Biochemist: The target is 4-carboxymuconolactone decarboxylase from Flavobacteriaceae: MVGEDTFDRGMYVRRTVLGDAHVDRANGNKNEFNTDFQEFISHYAWGEIWTRPGLPKHSRSLITLAMLIPLNKKAEFKMHVKAAFNNGVTKDEIKEVILQSGIYCGLPAANDAMHSAEEVFTDLGIEY

The starting antibody Fv, numbered sequentially along its heavy (HC) and light (LC) chains, is: VH: QVQLVQSGAEVKETGESLNISCKVSGNKSIHFAVSWVRQMPGNGLEWMGRIRVAKSEANYRPSFQGHVTISADKSTSTAYLQWRSLKASDTAMYYCARKILKENKETRENIKTMIWGQGTMVTVSS VL: EIVMTQSPLTLPVTPGAPASISCRSSQSVELLPGINLLDWYLQKPGQSPQLLIYLASKRASGVPDRFSGSGSGTDFTLKISRVEAEDVGVYYCMQNLDGWDFGQGTRLEIK

Co-folded model of the target and the binder:
Amino acid sequence: MVGEDTFDRGMYVRRTVLGDAHVDRANGNKNEFNTDFQEFISHYAWGEIWTRPGLPKHSRSLITLAMLIPLNKKAEFKMHVKAAFNNGVTKDEIKEVILQSGIYCGLPAANDAMHSAEEVFTDLGIEY
Amino acid sequence: QVQLVQSGAEVKETGESLNISCKVSGNKSIHFAVSWVRQMPGNGLEWMGRIRVAKSEANYRPSFQGHVTISADKSTSTAYLQWRSLKASDTAMYYCARKILKENKETRENIKTMIWGQGTMVTVSS
Amino acid sequence: EIVMTQSPLTLPVTPGAPASISCRSSQSVELLPGINLLDWYLQKPGQSPQLLIYLASKRASGVPDRFSGSGSGTDFTLKISRVEAEDVGVYYCMQNLDGWDFGQGTRLEIK
């Protein structure tokens, strides 16, 4: 039995782990080799983790943003900035994550994250 | 109050060029995006692409790539939709639209508003 | 691109009666658990579209509470509890997960 929450979440784990280019044709790109991994992503990694009660979705978004900055995954970072606003994160909190990352991830990565966040704010219509 | 005001109706012939505009007023900054939407006579809505005004960065629906040019002038907060050579199939109503997402730090809920221009009717005769 | 399929395409309704419009997407429009990037728009005759519902179920400012949205993933429903004359027009669902894709529209008519 698949819960309502688990089967649709898998797409976003794949963006975080595999990169944006690999997700574009997920249904068209399924094959015998990758099916088990895609099902793992869909049902367990994201469906299970994001629903765990140990951290609220707000905290999970902040943690995810922080982890993506040093991974040089611009598309995934931008997707999670967009999602963060629906998990109760504010733009000031995103700013704090990026500032913190400058200390531990380096200024070039933090600078790229700042520009990426601004692009998302522009696209969403959030004033800054 | 943010408003999108489009240029007036156009009557053209096939092969002619055309540039229609969408002026955005009431914004606090140039950091916003404008989308263009086509509605062919008797048909539904079709997203064509969007532009980030500050950087003049456009993204297109693939079917419109190469057929139209989306551009902007940040000094006037105006977005443009341009044809180099019009076809009869370009006859349609064209809308510009802009999303506003207003943050509420206290409730942590954002409020979405979509602002549409009044539309520009383009008629292309053969 | 995500294909959005609405039903019915034409919906005649007696004034005061409820109405229900279905929208199905070819792919999930869920960004993260509980976050469905699905809008509903109304285009009244001779007017620009106007936002009714976003995030599948949140009413836009100024939209009467007789309008409600529900659904998740690939299946969504717009309901009008009591149709009024001013509700006449074409209703569109729109995904905004990646670009914008509109449904083909549902024409609501008073009979």

Structural biologist: All structures and outcomes here are computed, not measured, so real binding may differ.

Biochemist: What does HC K99R + LC L32D do?

Structural biologist: The pair is predicted to be harmful. In CDR-H3, HC R99 rests against target L124 as the lysine does. In CDR-L1, however, LC L32 packs against target W50, H80 and A83, whereas aspartate only grazes T16, A83 and N86, and the binder shifts. A charge probably suits that largely nonpolar patch poorly, though neither mutation is tested alone.

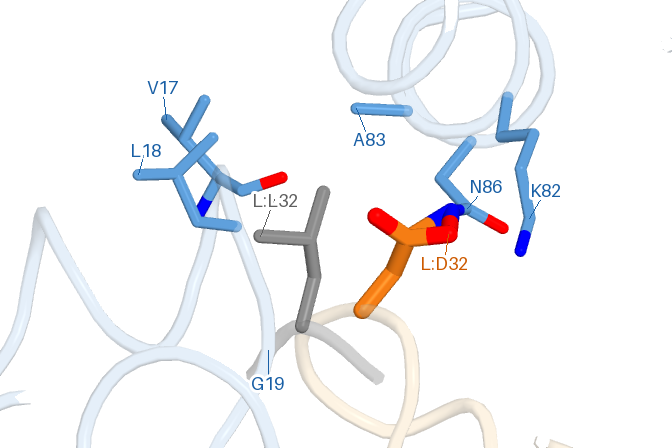
LC L32D near target K82, A83 and N86, with the old binder laid onto the new pose, the old side chain gray, the new one orange and target residues blue. Dashes in these pictures mark polar contacts in a single prediction; the text follows the consensus of the predictions, so the two can differ.

Biochemist: And HC L101F + LC L55Y?

Structural biologist: The modelled interface deteriorates sharply. Originally, HC L101 in CDR-H3 lies against target L124 and I126 and forms a backbone hydrogen bond with G125, while LC L55 in CDR-L2 touches target N86. With both rings present, the model cannot place the binder reliably, so crowding is only a guess.

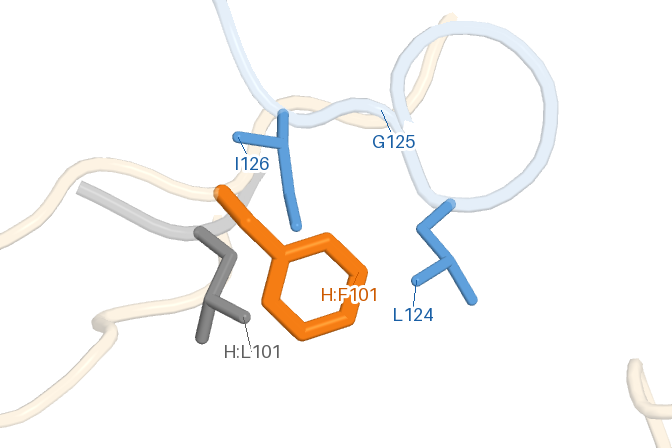
HC L101F beside target L124, G125 and I126.

Biochemist: What about LC N96L + LC L97F, in CDR-L3?

Structural biologist: They are predicted to be harmless, but bring no gain. Both original residues hydrogen-bond to target K82 through their backbones. The replacements merely brush it, with the phenylalanine also skimming target R15 and M79. New packing between HC E103 and target K91 may offset the loss. The starting design stays.

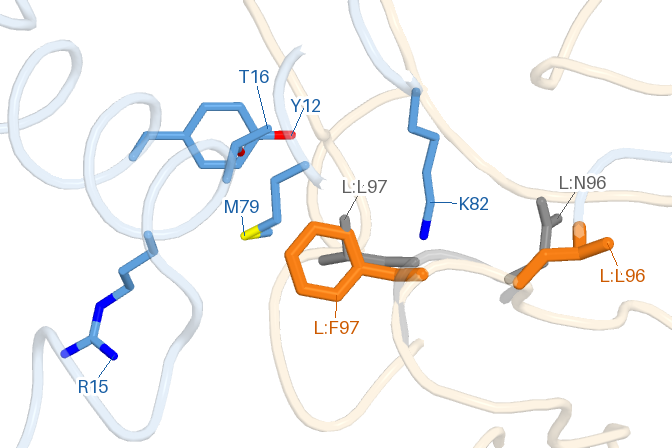
LC N96L + LC L97F near target R15, M79 and K82.

Biochemist: How does HC L101F fare alone?

Structural biologist: It is predicted to bind more weakly. The backbone bond to target G125 survives, but packing against L124 and I126 disappears, suggesting that a flat ring fits there less well than leucine. The setback is smaller than in the second step, so LC L55Y probably contributed then.

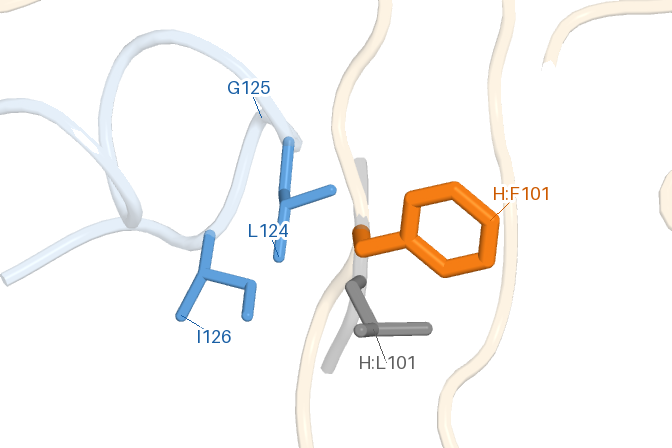
HC L101F with target L124, G125 and I126.

Biochemist: Next is HC R108F + LC N96F.

Structural biologist: That design is far less likely to bind, by the model. HC R108, in CDR-H3, normally forms a salt bridge with target E93 and hydrogen bonds with H58 and the G88 backbone, which a phenylalanine side chain cannot do. The bond from LC N96 to target K82 is also at stake, but no reliable pose emerges to apportion the blame.

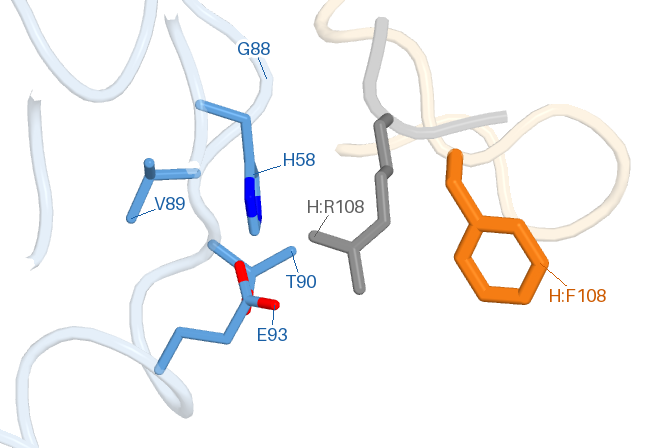
HC R108F near target H58, G88 and E93.

Biochemist: What happens with LC L31F?

Structural biologist: It is predicted to diminish binding. This CDR-L1 leucine nestles against target M79, K82 and A83, and phenylalanine keeps only the last two. Branched shape seems to matter more here than size.

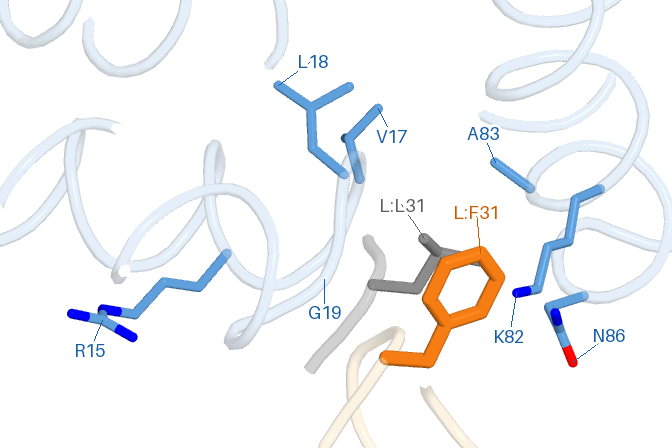
LC L31F beside target K82, A83 and N86.

Biochemist: And HC N27Y + HC K99Q?

Structural biologist: The modelled interface improves, making this the best design so far. HC Q99 still packs against target L124, and its amide adds a hydrogen bond to that residue's backbone. In CDR-H1, HC Y27 lightly touches target G125, I126 and E127, where asparagine has no lasting contact. Either could explain the gain, which comes despite HC K28 losing its packing against target E127.

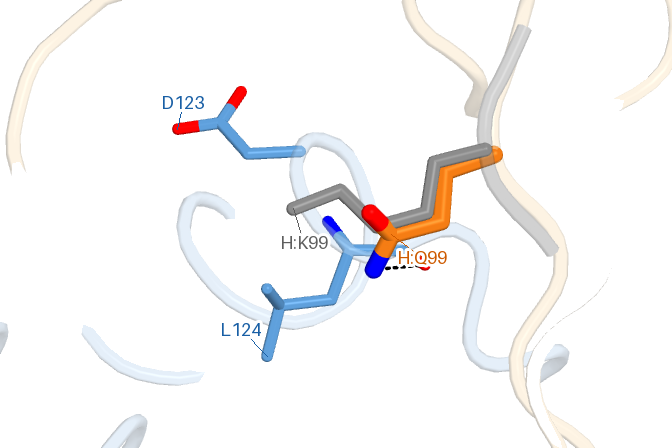
HC K99Q next to target D123 and L124.

Biochemist: From there, what does HC Y27N + HC R108G do?

Structural biologist: The combination is predicted to be harmful. The reversion removes tyrosine's light contacts, while glycine gives up the salt bridge to target E93 and the hydrogen bond to G88, which it now hardly reaches. Losing arginine looks costlier, but this step cannot separate the two.

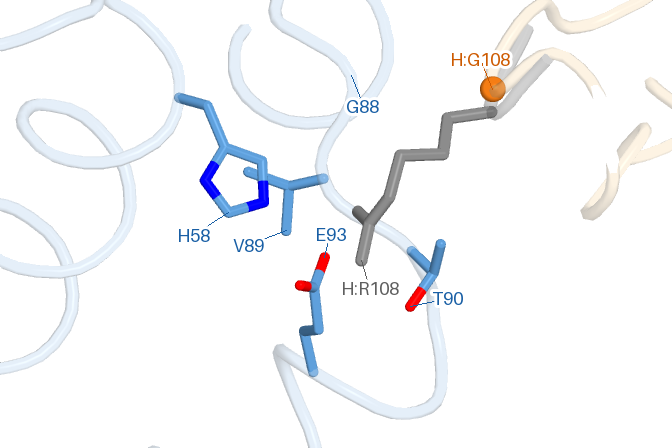
HC R108G near target H58, G88 and E93.

Biochemist: What about LC I35Q, in CDR-L1?

Structural biologist: It is predicted to boost binding and is carried forward. Isoleucine simply leans on target N86. Glutamine packs against both A83 and N86, and hydrogen-bonds to N86, N87 and the A83 backbone. An amide can both donate and accept hydrogen bonds, which likely suits these asparagines. Elsewhere, HC L101 reaches target F85 and HC N110 bonds to the target V89 backbone, although HC R108 loses its bond to target G88.

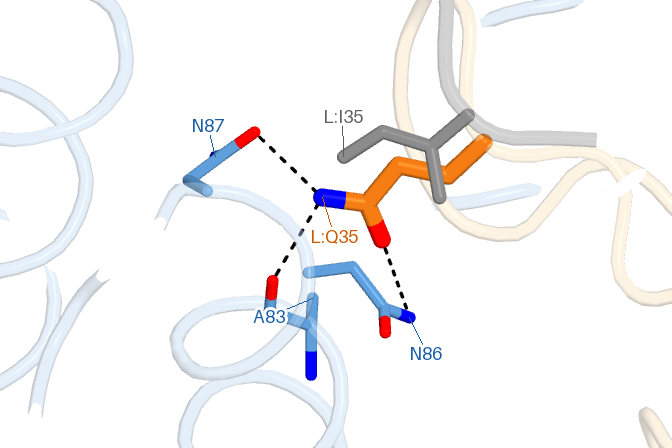
LC I35Q with target A83, N86 and N87.

Biochemist: How does HC Y27F + HC L101Y compare?

Structural biologist: It is predicted to bind more weakly than the best design so far. Either ring at HC 27 packs against target E127. HC Y101 keeps target L124 and I126 but loses F85, and its backbone bond moves from G125 to L124. HC Q99 also loses its bond to target L124. This echoes the earlier trouble with a ring at HC 101, though the missing hydroxyl at HC 27 could matter too.

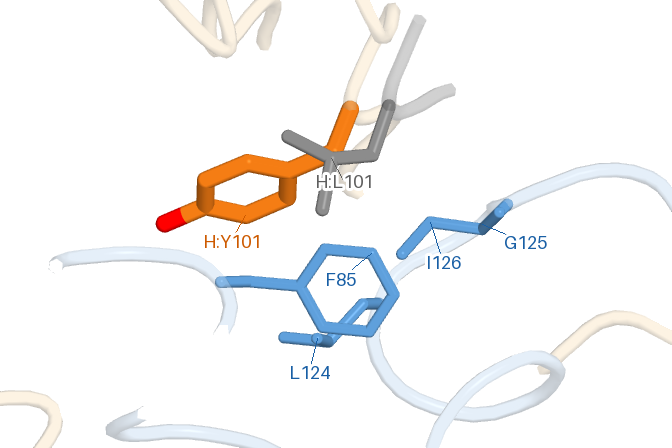
HC L101Y among target F85, L124, G125 and I126.

Biochemist: And LC L32Y?

Structural biologist: The model makes binding much less likely. Tyrosine retains leucine's packing against target W50 and A83, and even adds a hydrogen bond to N87. But the binder shifts, separating HC N110 from target V89 and LC P33 from target V13. The ring may fit only by displacing the binder, although the local contacts alone don't explain so large a drop.

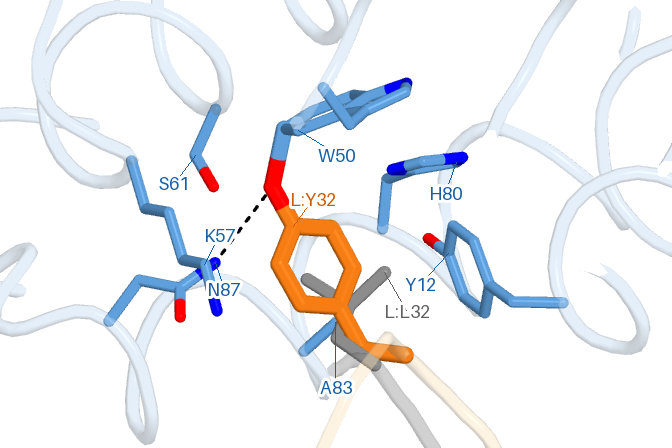
LC L32Y near target W50, A83 and N87.

Biochemist: What does HC R52F do in CDR-H2?

Structural biologist: The modelled interface deteriorates. Arginine forms salt bridges with target E119 and D123 and packs against E119 and T122. Phenylalanine touches T122 and D123 but cannot pair with a charge. This acidic stretch of helix apparently favors a positive partner, even with target K78 nearby, and a regained bridge from HC K55 to target E119 does not make up the difference.

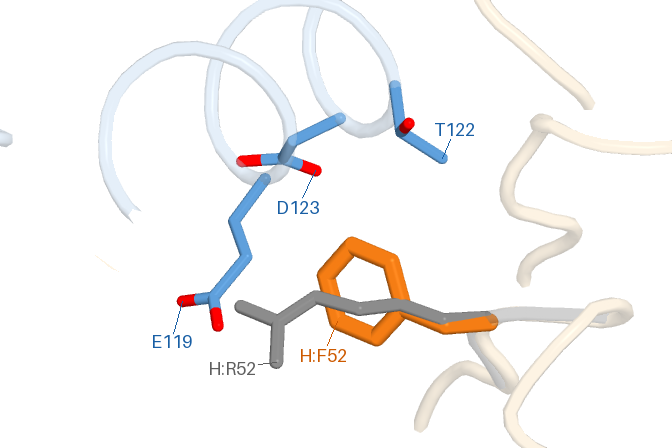
HC R52F beside target E119, T122 and D123, with the old binder laid onto the new pose.

Biochemist: Now HC R50N + HC E103D?

Structural biologist: Together they are predicted to be helpful, and both join the best design so far. In CDR-H2, HC N50 gives up arginine's salt bridge to target D123. In CDR-H3, the shorter HC D103 keeps its packing against target T90, adds I126 and hydrogen-bonds to the K91 backbone. HC R108 also recovers its bonds to target H58 and G88. The loop may be better seated, but neither mutation can take sole credit.

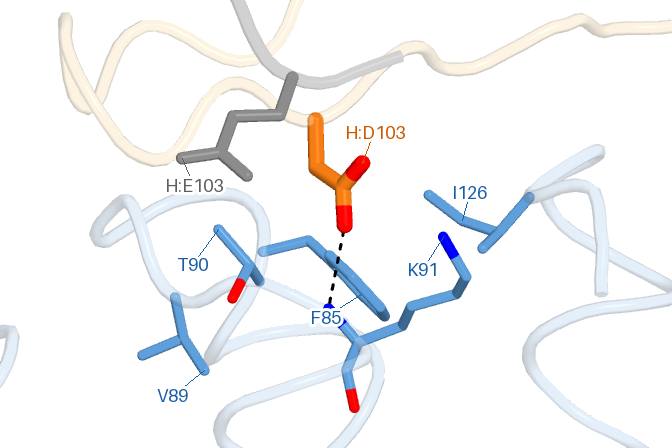
HC E103D near target T90, K91 and I126.

Biochemist: What about LC G34D + LC D98N?

Structural biologist: Predicted binding is about the same, so they are not kept. Neither original residue has a lasting target contact. LC D34 in CDR-L1 just grazes target K57, and LC N98 in CDR-L3 stays unengaged, so both positions seem peripheral.

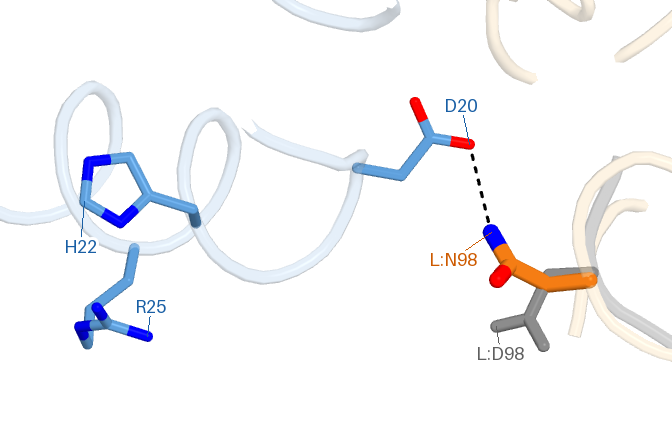
LC D98N with target D20, H22 and R25.

Biochemist: And HC R108N?

Structural biologist: This mutation is predicted to diminish binding. Asparagine only brushes target H58 and G88, losing both hydrogen bonds and the E93 salt bridge. As a lone change, it suggests that polarity is not enough, and that arginine's reach and charge matter.

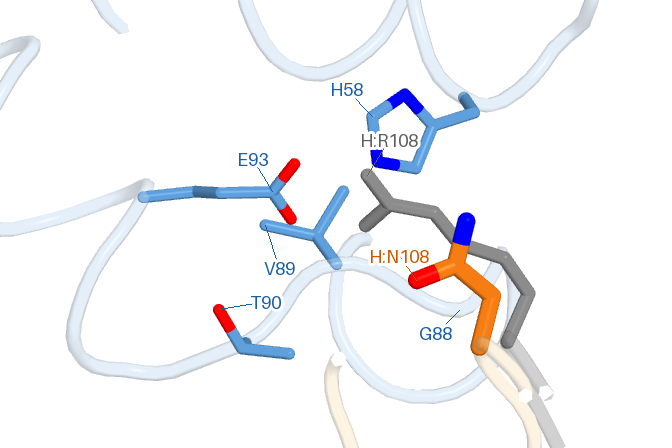
HC R108N near target H58, G88 and E93.

Biochemist: How does HC L101I + HC K105E fare?

Structural biologist: The design is predicted to bind more weakly. HC I101 keeps target L124, G125 and I126 but loses F85, and HC D103 slips off target I126. Further along CDR-H3, HC E105 packs against target T90, which lysine only skims, but brings a negative charge near target D92. Altered branching, repulsion or both could be responsible.

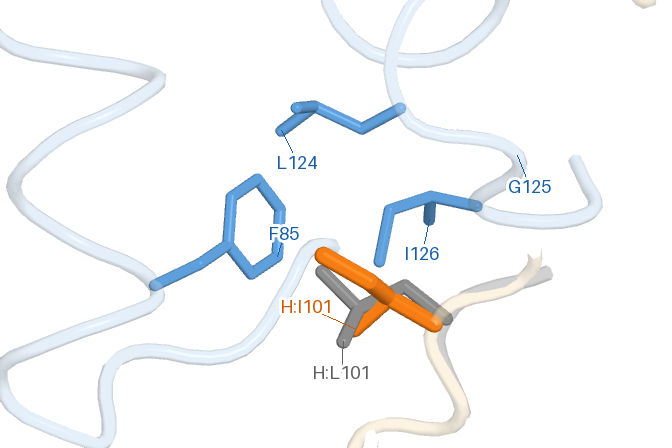
HC L101I among target F85, L124, G125 and I126.

Biochemist: Which design is best overall?

Structural biologist: The one carrying HC N27Y + HC R50N + HC K99Q + HC E103D + LC I35Q. It is predicted to bind far more tightly than the start, with a confidently modelled interface: VH: QVQLVQSGAEVKETGESLNISCKVSGYKSIHFAVSWVRQMPGNGLEWMGNIRVAKSEANYRPSFQGHVTISADKSTSTAYLQWRSLKASDTAMYYCARQILKDNKETRENIKTMIWGQGTMVTVSS VL: EIVMTQSPLTLPVTPGAPASISCRSSQSVELLPGQNLLDWYLQKPGQSPQLLIYLASKRASGVPDRFSGSGSGTDFTLKISRVEAEDVGVYYCMQNLDGWDFGQGTRLEIK

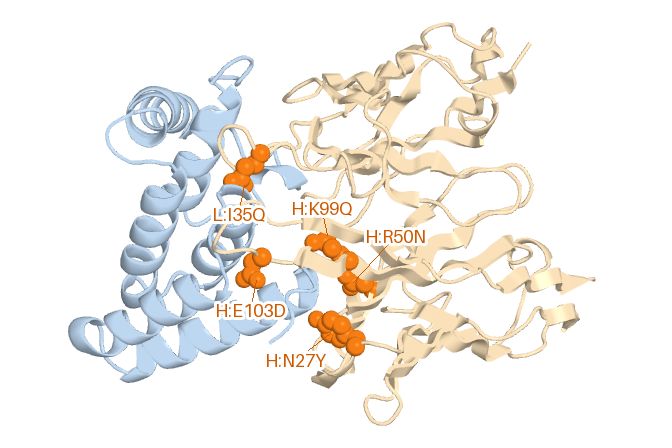
The final complex, with the target pale blue, the binder pale orange and side chains that differ from the start as orange spheres.

Biochemist: So what does this target want from a binder?

Structural biologist: The predictions favor leucines at its nonpolar patches: HC 101 against target F85, L124 and I126, LC 31 against target K82 and A83, and LC 32 against target W50 and A83. They favor arginines facing its acids, with HC 52 at target E119 and D123, and HC 108 at target E93, H58 and G88. Glutamine at LC 35 suits target N86 and N87.

With support only from paired mutations, they also favor HC Y27, HC Q99 and HC D103, which reach the target backbone at E127, L124 and K91, respectively.

Avoid aromatic rings in place of those three leucines, and avoid stripping the charge from either arginine. More tentatively, keep acidic side chains away from LC 32 and HC 105.